The target was a dinitrogenase iron-molybdenum cofactor biosynthesis domain-containing protein from Desulfosarcina.

Target sequence: MTKIAIPTFRKRVSPVFDTCKHMLVINCKNGSEVGRESIFLDNMTLNERCRIIENLGVTVIICGGISEAFGKILKCVKIELTNGIAGEVEDVLSAYLDGCLDTPKFYMPGFNPNGERK

Starting nanobody, numbered sequentially along the chain: QVQLVESGGGSVQAGGSLRLSCAASGSSLSDYLNAWFRQAPGKGREGVAVIGRLTYYTDAVKGRFTISQDNAKNTLYLQMNSLKPEDTAMYYCAARDLEYRRINPFDAEYYDYWGQGTQVTVSS

Predicted complex (target, then binder):
Amino acid sequence: MTKIAIPTFRKRVSPVFDTCKHMLVINCKNGSEVGRESIFLDNMTLNERCRIIENLGVTVIICGGISEAFGKILKCVKIELTNGIAGEVEDVLSAYLDGCLDTPKFYMPGFNPNGERK
Amino acid sequence: QVQLVESGGGSVQAGGSLRLSCAASGSSLSDYLNAWFRQAPGKGREGVAVIGRLTYYTDAVKGRFTISQDNAKNTLYLQMNSLKPEDTAMYYCAARDLEYRRINPFDAEYYDYWGQGTQVTVSS
């Protein structure tokens, strides 16, 4: 069972994780979505956001922009973090499940994912 | 294990069209991420198109080529329109398990099953 968290703004991946109001959590088993829930994050500190993510059992985060400070906080838990992603949430989720998320069509404008693109 | 056999290659003048087919046996294509690759003389294998829940194309073929899959026939297709001499290559059908993540889907290294190839030659 894999739990994936995606910060959202309307139907798209949120451009900023630190202050987003909504986060979608998707439960996946054997490469298929088996459930989902929306989490309201408004008025939470970065530490509170991290605690909720940990308590939900999230193991994967797919997000757009994230501060260095929040990235460091999230390093303290066992989470696979993918940042710099843009697009419709459903397309981003589908591409993740395809193993194809690392393609330029999902990069935020001007984003350079830490070195080599293959 | 899936076995893949390509067909539909041939010679065509620039601007022409071809449709490649890849018949699969032994397993259902629906259990894999499926792709077309190509290899021009003196070059490495390069990705062309990938199909899973979505379709993915390299910039070189986007808008000209269409990947599709018929699960009832267990067959993968590549419709190639507006062909150019630089599309001349051996074309390969490939498949991989969906367990890999955060990899370049156009990188041949991550595909486990391959056909023998079909030649496409585009003359000017």

All structures and all changes in binding described here were computed, and none was checked by experiment.

## Candidate 1

Two CDR3 edits, R to L at position 102 and N to E at position 104, were predicted to impair binding greatly relative to the starting baseline. Binder R102 had formed a salt bridge with target E80 and a hydrogen bond with target T82, whereas leucine only rested against target T82 and L101. The new glutamate also brought a negative charge near target D102. Lost polar contacts and added repulsion may both have contributed.

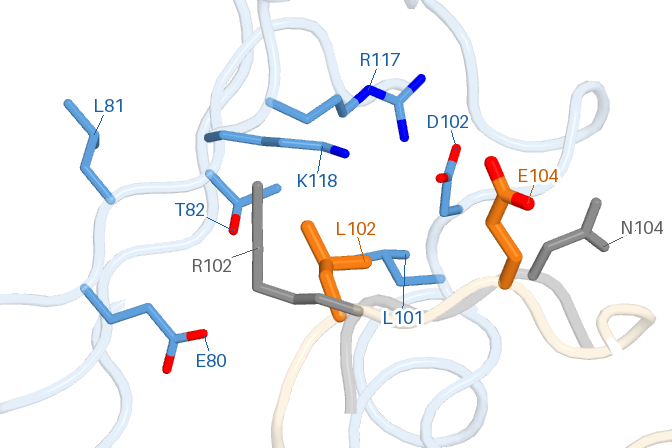
R to L at 102 and N to E at 104 near target E80, T82 and D102, with old side chains gray, new ones orange and target residues blue. Dashes in these pictures mark polar contacts in a single prediction; only those that persist from model to model count as bonds in the text.

## Candidate 2

Changing R to K at position 102 left predicted affinity about the same. Lysine kept the salt bridge to target E80 but gave up the contacts with target T82, suggesting that a long, positive side chain was sufficient in this setting. The baseline kept arginine.

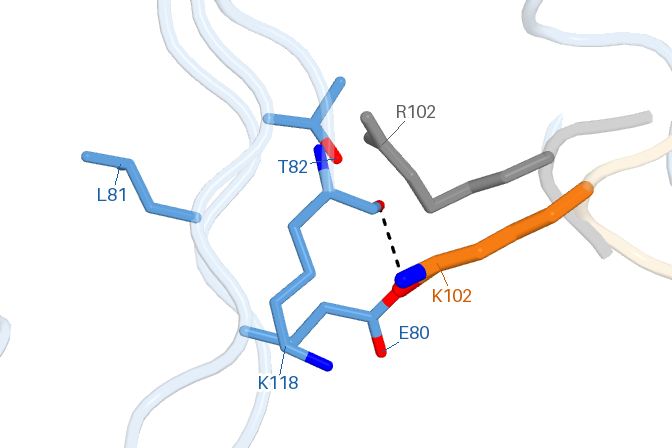
R to K at 102 beside target E80 and T82.

## Candidate 3

This candidate combined G to E at position 52, R to Y at 101, I to L at 103 and N to G at 104, and it came out far behind in the prediction. In the baseline, binder G52 in CDR2 grazed target D98, and binder R101 lay against target Y96. The variant could not be placed reliably on the target. A glutamate near target D98 might have been repelled, but no single edit could be blamed.

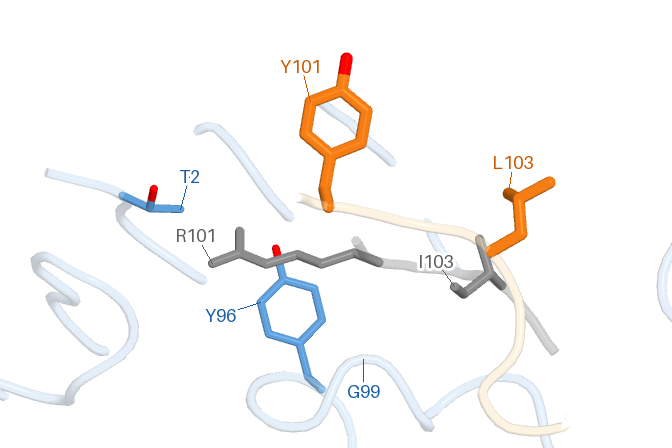
R to Y at 101 and I to L at 103, overlaid on the baseline pose near target Y96 and G99.

## Candidate 4

The calculation strongly disfavored L to F at position 54, T to D at 55, Y to K at 56 and Y to Q at 100. Binder L54 had lain along the target helix at D91, S94 and A95, while binder Y56 contacted target A95, D98 and C100. No dependable arrangement emerged for the variant, so disruption of this CDR2 patch by added bulk and charge was only a plausible explanation.

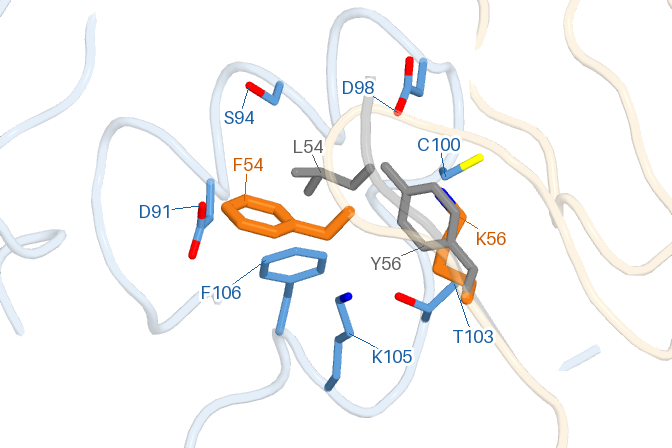
L to F at 54 and Y to K at 56, overlaid on the baseline pose near target D91, S94, D98 and C100.

## Candidate 5

With Y to P at position 100 and R to G at position 101, predicted affinity increased. Binder Y100 had only brushed target G99, whereas proline settled against target Y96 and L97. Binder G101 replaced the arginine's packing on target Y96 with a hydrogen bond between the backbones. Proline restricts a loop and glycine permits unusual turns, so the pair may have shaped CDR3 to fit the end of the helix. Both edits entered the baseline.

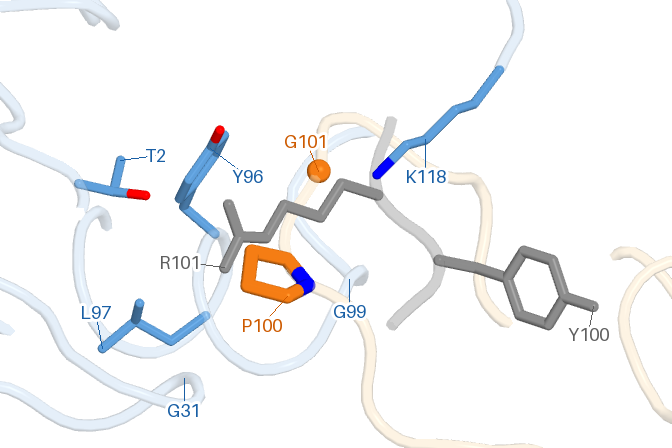
Y to P at 100 and R to G at 101 beside target Y96, L97 and G99.

## Candidate 6

Together, R to M at position 53, G to Y at 101, P to L at 105 and D to Q at 107 were expected to hurt binding severely. Binder R53 had made a salt bridge with target D98 and a hydrogen bond to the backbone of target G31, roles that a methionine side chain cannot fill. The newly acquired glycine was also removed. Because the variant's placement was uncertain, neither loss could be established as the cause.

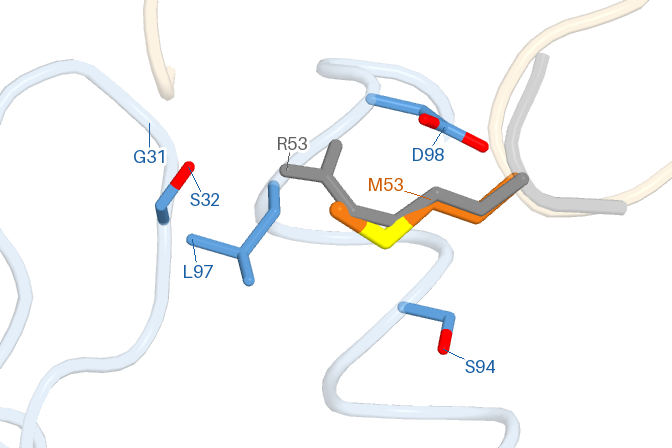
R to M at 53 near target G31, S94, L97 and D98.

## Candidate 7

The edits T to I at position 55, Y to R at 56, N to V at 104 and Y to W at 110 sharply decreased predicted affinity. Binder Y56 had rested against target A95, C100 and K105, and binder N104 against target D102. Arginine at 56 would have put a positive charge near target K105, although there was no trustworthy model of the complex in which to examine this.

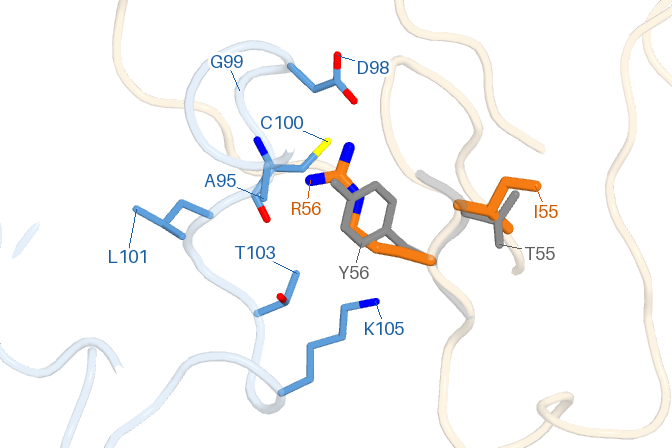
Y to R at 56 and T to I at 55, overlaid on the baseline pose near target A95, C100 and K105.

## Candidate 8

A single CDR3 edit, E to T at position 99, was favored by the calculation. Both residues made the same backbone hydrogen bond with target G99. Elsewhere, binder I103 gained a backbone hydrogen bond with target L101, and binder Y56 lost contact with target A95. The benefit was therefore probably indirect: threonine may have adjusted the loop, or removing a negative charge may have suited this acidic surface. The edit was carried forward.

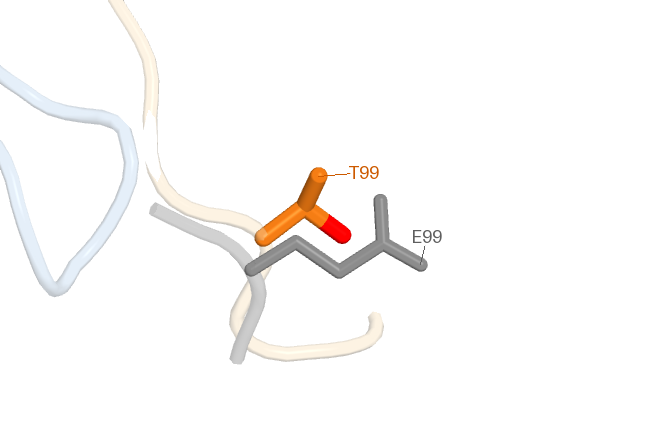
E to T at 99, with no target residue close enough to be drawn.

## Candidate 9

Combining Y to W at position 56, T to F at 99, N to Y at 104 and P to I at 105 was predicted to impair binding greatly. Tryptophan reached target T103, K105 and F106, and the new tyrosine added target R117. However, binder position 105 lost target T103, while binder I103 lost its packing against target G99 and its backbone bond with target L101. The larger side chains may have gained contacts at the expense of the close fit of CDR3.

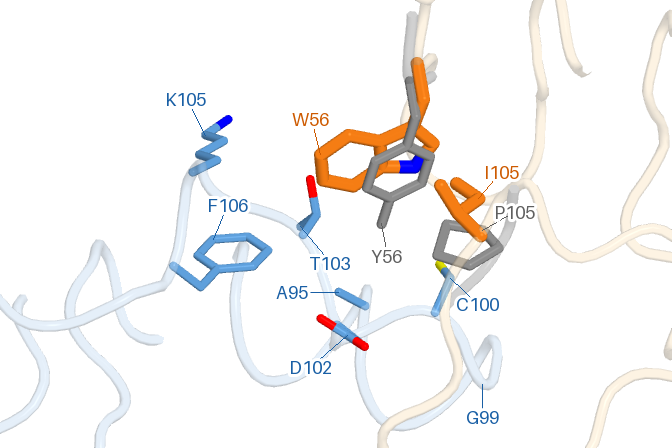
Y to W at 56 and P to I at 105 near target C100, T103, K105 and F106.

## Candidate 10

The prediction was essentially unchanged by L to F at position 98. Either side chain at this CDR3 site leaned on target D98, so the ring found no new partner, and binder R102 lost a contact with target I85. Leucine stayed in the baseline.

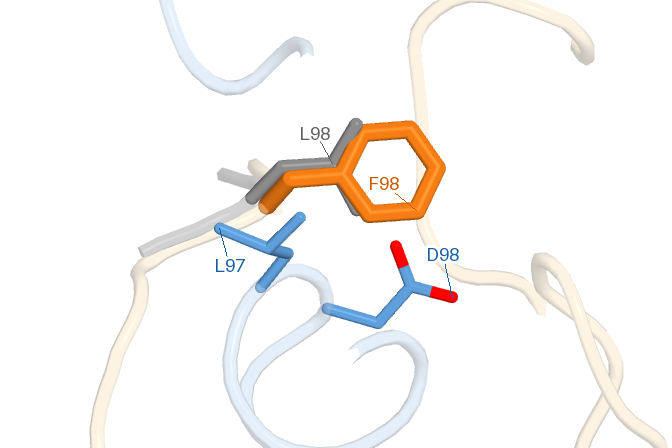
L to F at 98 beside target L97 and D98.

## Candidate 11

Changing I to T at position 103 decreased predicted affinity. Isoleucine had packed against target G99 and made backbone hydrogen bonds with target L101 and D102. Threonine hydrogen-bonded to the backbone of target G99 but lost the bond to L101. Binder T99 and R102 also lost their bonds to target G99 and N83, respectively. Contacts gained in CDR2 apparently did not compensate, suggesting that a hydrophobic residue at 103 helped seat the surrounding loop.

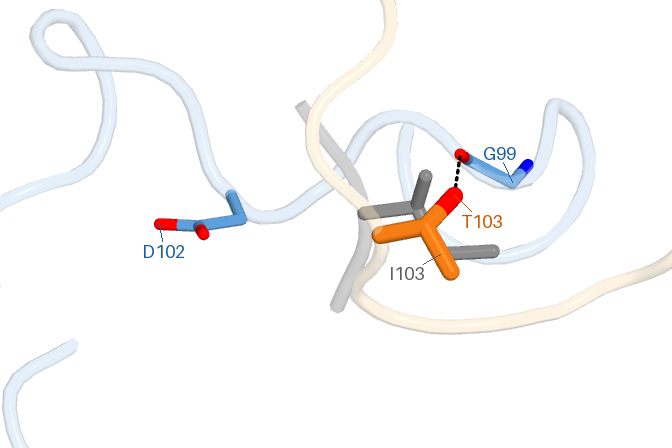
I to T at 103 beside target G99 and D102.

## Candidate 12

A candidate carrying L to Y at position 33, G to D at 52, R to S at 53 and L to F at 54 fell far behind in the prediction. Binder L33 in CDR1 had touched target C100, while binder R53 and L54 covered the target helix. No reliable binding geometry was found. Removing the positive partner of target D98 while adding an aspartate nearby was a likely liability, though it was not tested separately.

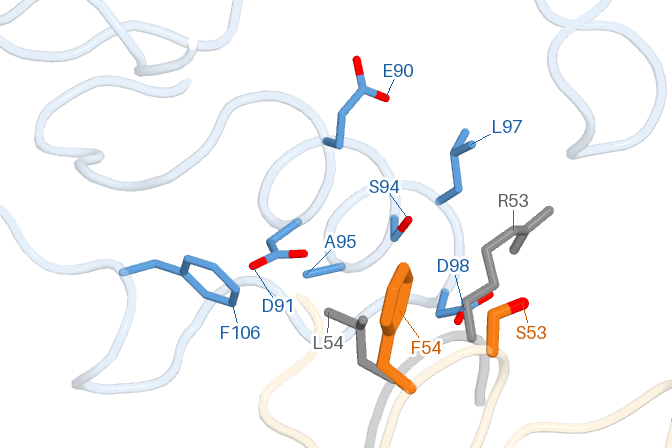
L to F at 54 and R to S at 53, overlaid on the baseline pose near target D91, S94, L97 and D98.

## Candidate 13

On its own, G to F at position 101 was strongly disfavored by the calculation. The glycine's backbone hydrogen bond with target Y96 disappeared, and phenylalanine made only glancing contact with target Y96 and G99. Binder R102 also lost its bond to the backbone of target N83, although CDR2 gained some hydrogen bonds. This turn of CDR3 seemed unable to carry a bulky ring and still approach the target closely.

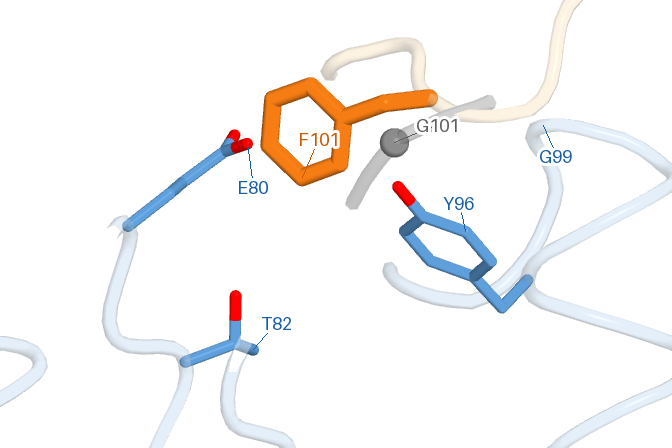
G to F at 101 near target E80, T82, Y96 and G99.

## Candidate 14

The edits L to V at position 33, Y to F at 56, I to F at 103 and Y to R at 110 were predicted to improve binding. Binder V33 contacted target D98 in place of C100. Binder F56 kept target C100 and K105 and added T103 and F106, a patch that plausibly suited a nonpolar ring. Binder F103 preserved the isoleucine's contacts, and binder R110 hydrogen-bonded to the backbone of target G99, where tyrosine had made no lasting contact.

Binder L98 and N104 lost their packing against the target. All four edits joined the baseline, with their individual contributions unresolved.

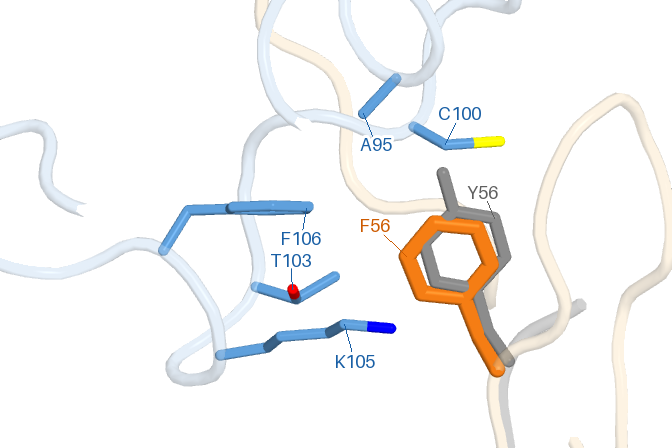
Y to F at 56 among target C100, T103, K105 and F106.

## Candidate 15

Predicted affinity decreased steeply with G to D at position 52, R to D at 96, L to F at 98 and P to G at 100. Binder R96 had hydrogen-bonded to the backbone of target D98 and G99, and binder P100 had lain against target Y96 and L97. The variant's position could not be modelled with confidence. Aspartate cannot donate hydrogen bonds as arginine does, and glycine lacks proline's ring, so both sets of contacts may have suffered.

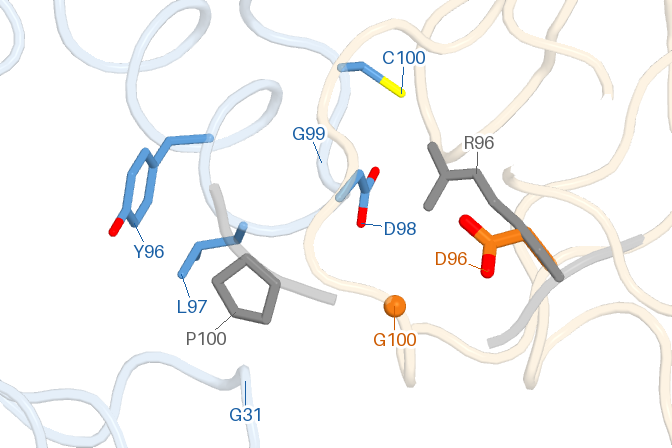
R to D at 96 and P to G at 100, overlaid on the baseline pose near target Y96, L97, D98 and G99.

## Candidate 16

Pairing G to S at position 101 with R to K at position 110 was expected to hurt binding. Serine retained the backbone bond with target Y96, but lysine did not maintain the arginine's bond to target G99, perhaps because it is shorter. Binder R102 also lost contact with target N83, D102 and F111. Either edit could have accounted for the decline.

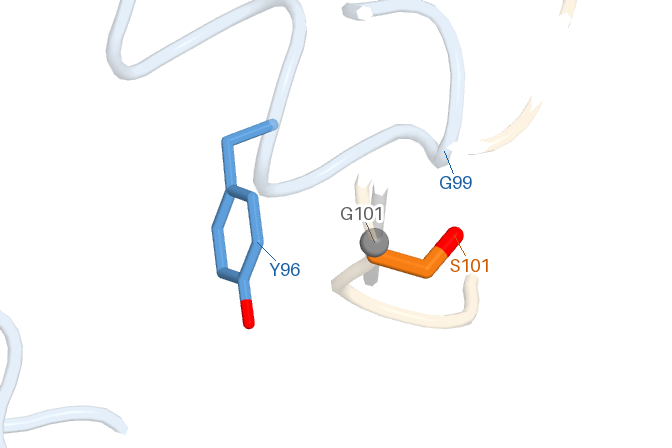
G to S at 101 beside target Y96 and G99.

## Candidate 17

The edit F to M at position 56 came out level with the baseline in the prediction. Methionine held on to target C100 and F106 but not T103 or K105, and binder L98 regained contact with target D98. A flexible hydrophobic side chain thus appeared able to stand in for the ring. The baseline retained phenylalanine.

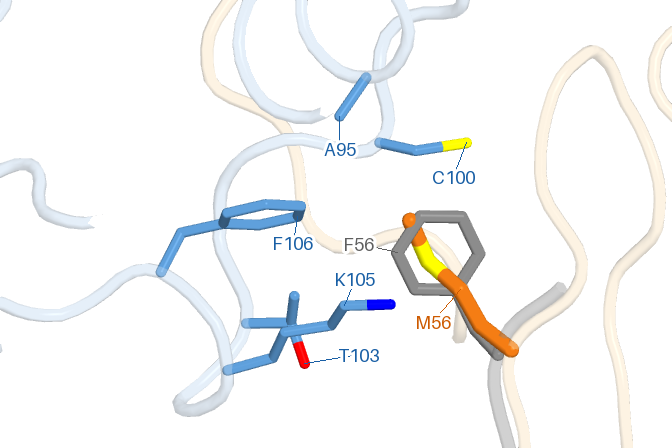
F to M at 56 near target C100, T103, K105 and F106.

## Candidate 18

The calculation disfavored G to D at position 101. The backbone bond with target Y96 survived, but the new carboxylate sat close to target E80 and was probably repelled. As in the serine-containing candidate, binder R102 lost its bond to target N83 and its packing against target D102 and F111, though here it gained other contacts. Even a small side chain at 101 seemed to disturb its neighbor.

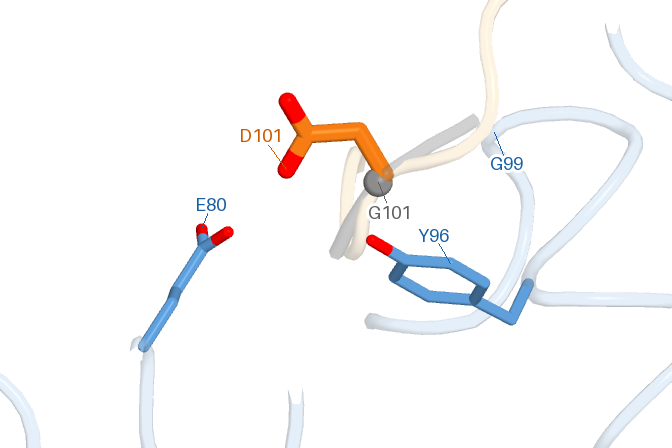
G to D at 101 near target E80, Y96 and G99.

## The resulting design

Candidate 14 was the best design overall and came out far ahead of the starting nanobody in the prediction, with a confidently modelled interface. It carried L to V at position 33, Y to F at 56, E to T at 99, Y to P at 100, R to G at 101, I to F at 103 and Y to R at 110.

Final sequence: QVQLVESGGGSVQAGGSLRLSCAASGSSLSDYVNAWFRQAPGKGREGVAVIGRLTFYTDAVKGRFTISQDNAKNTLYLQMNSLKPEDTAMYYCAARDLTPGRFNPFDAERYDYWGQGTQVTVSS

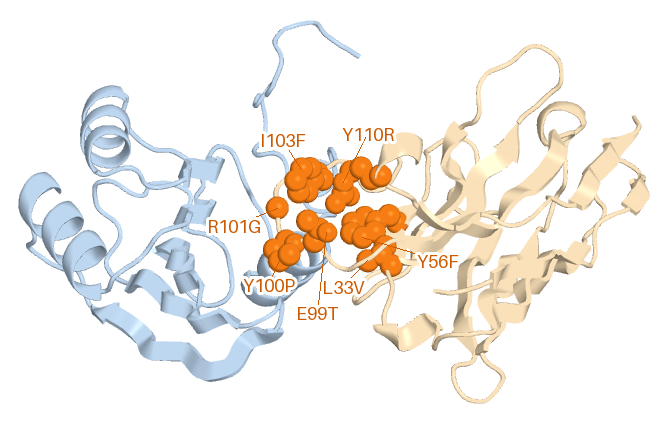
The whole final complex, with the target pale blue, the binder pale orange and side chains that differ from the start shown as orange spheres.

The predictions favored a binder whose CDR3 followed the target backbone from Y96 to D102, hydrogen-bonding through its own backbone at positions 99, 101 and 103. This arrangement was best served by threonine at 99, proline followed by glycine at 100 and 101, and a hydrophobic residue such as isoleucine or phenylalanine at 103.

Binder arginines supplied much of the remaining polar contact: R53 paired with target D98, R96 and R110 reached the target backbone around G99, and R102 reached target N83. Lysine was tolerated at 102 in the starting design. Nonpolar contact came from binder L54 on the helix, binder P105 against target C100 and T103, and phenylalanine or methionine at 56 against target C100 and F106. Support for binder positions 53, 54, 96, 100, 105 and 110 was less direct, since none was edited alone.

The predictions argued against bulk or negative charge at binder position 101 and against a small polar residue at 103. With less certainty, they also disfavored acidic residues facing target D98 or D102, and the enlargement of several interface side chains at once.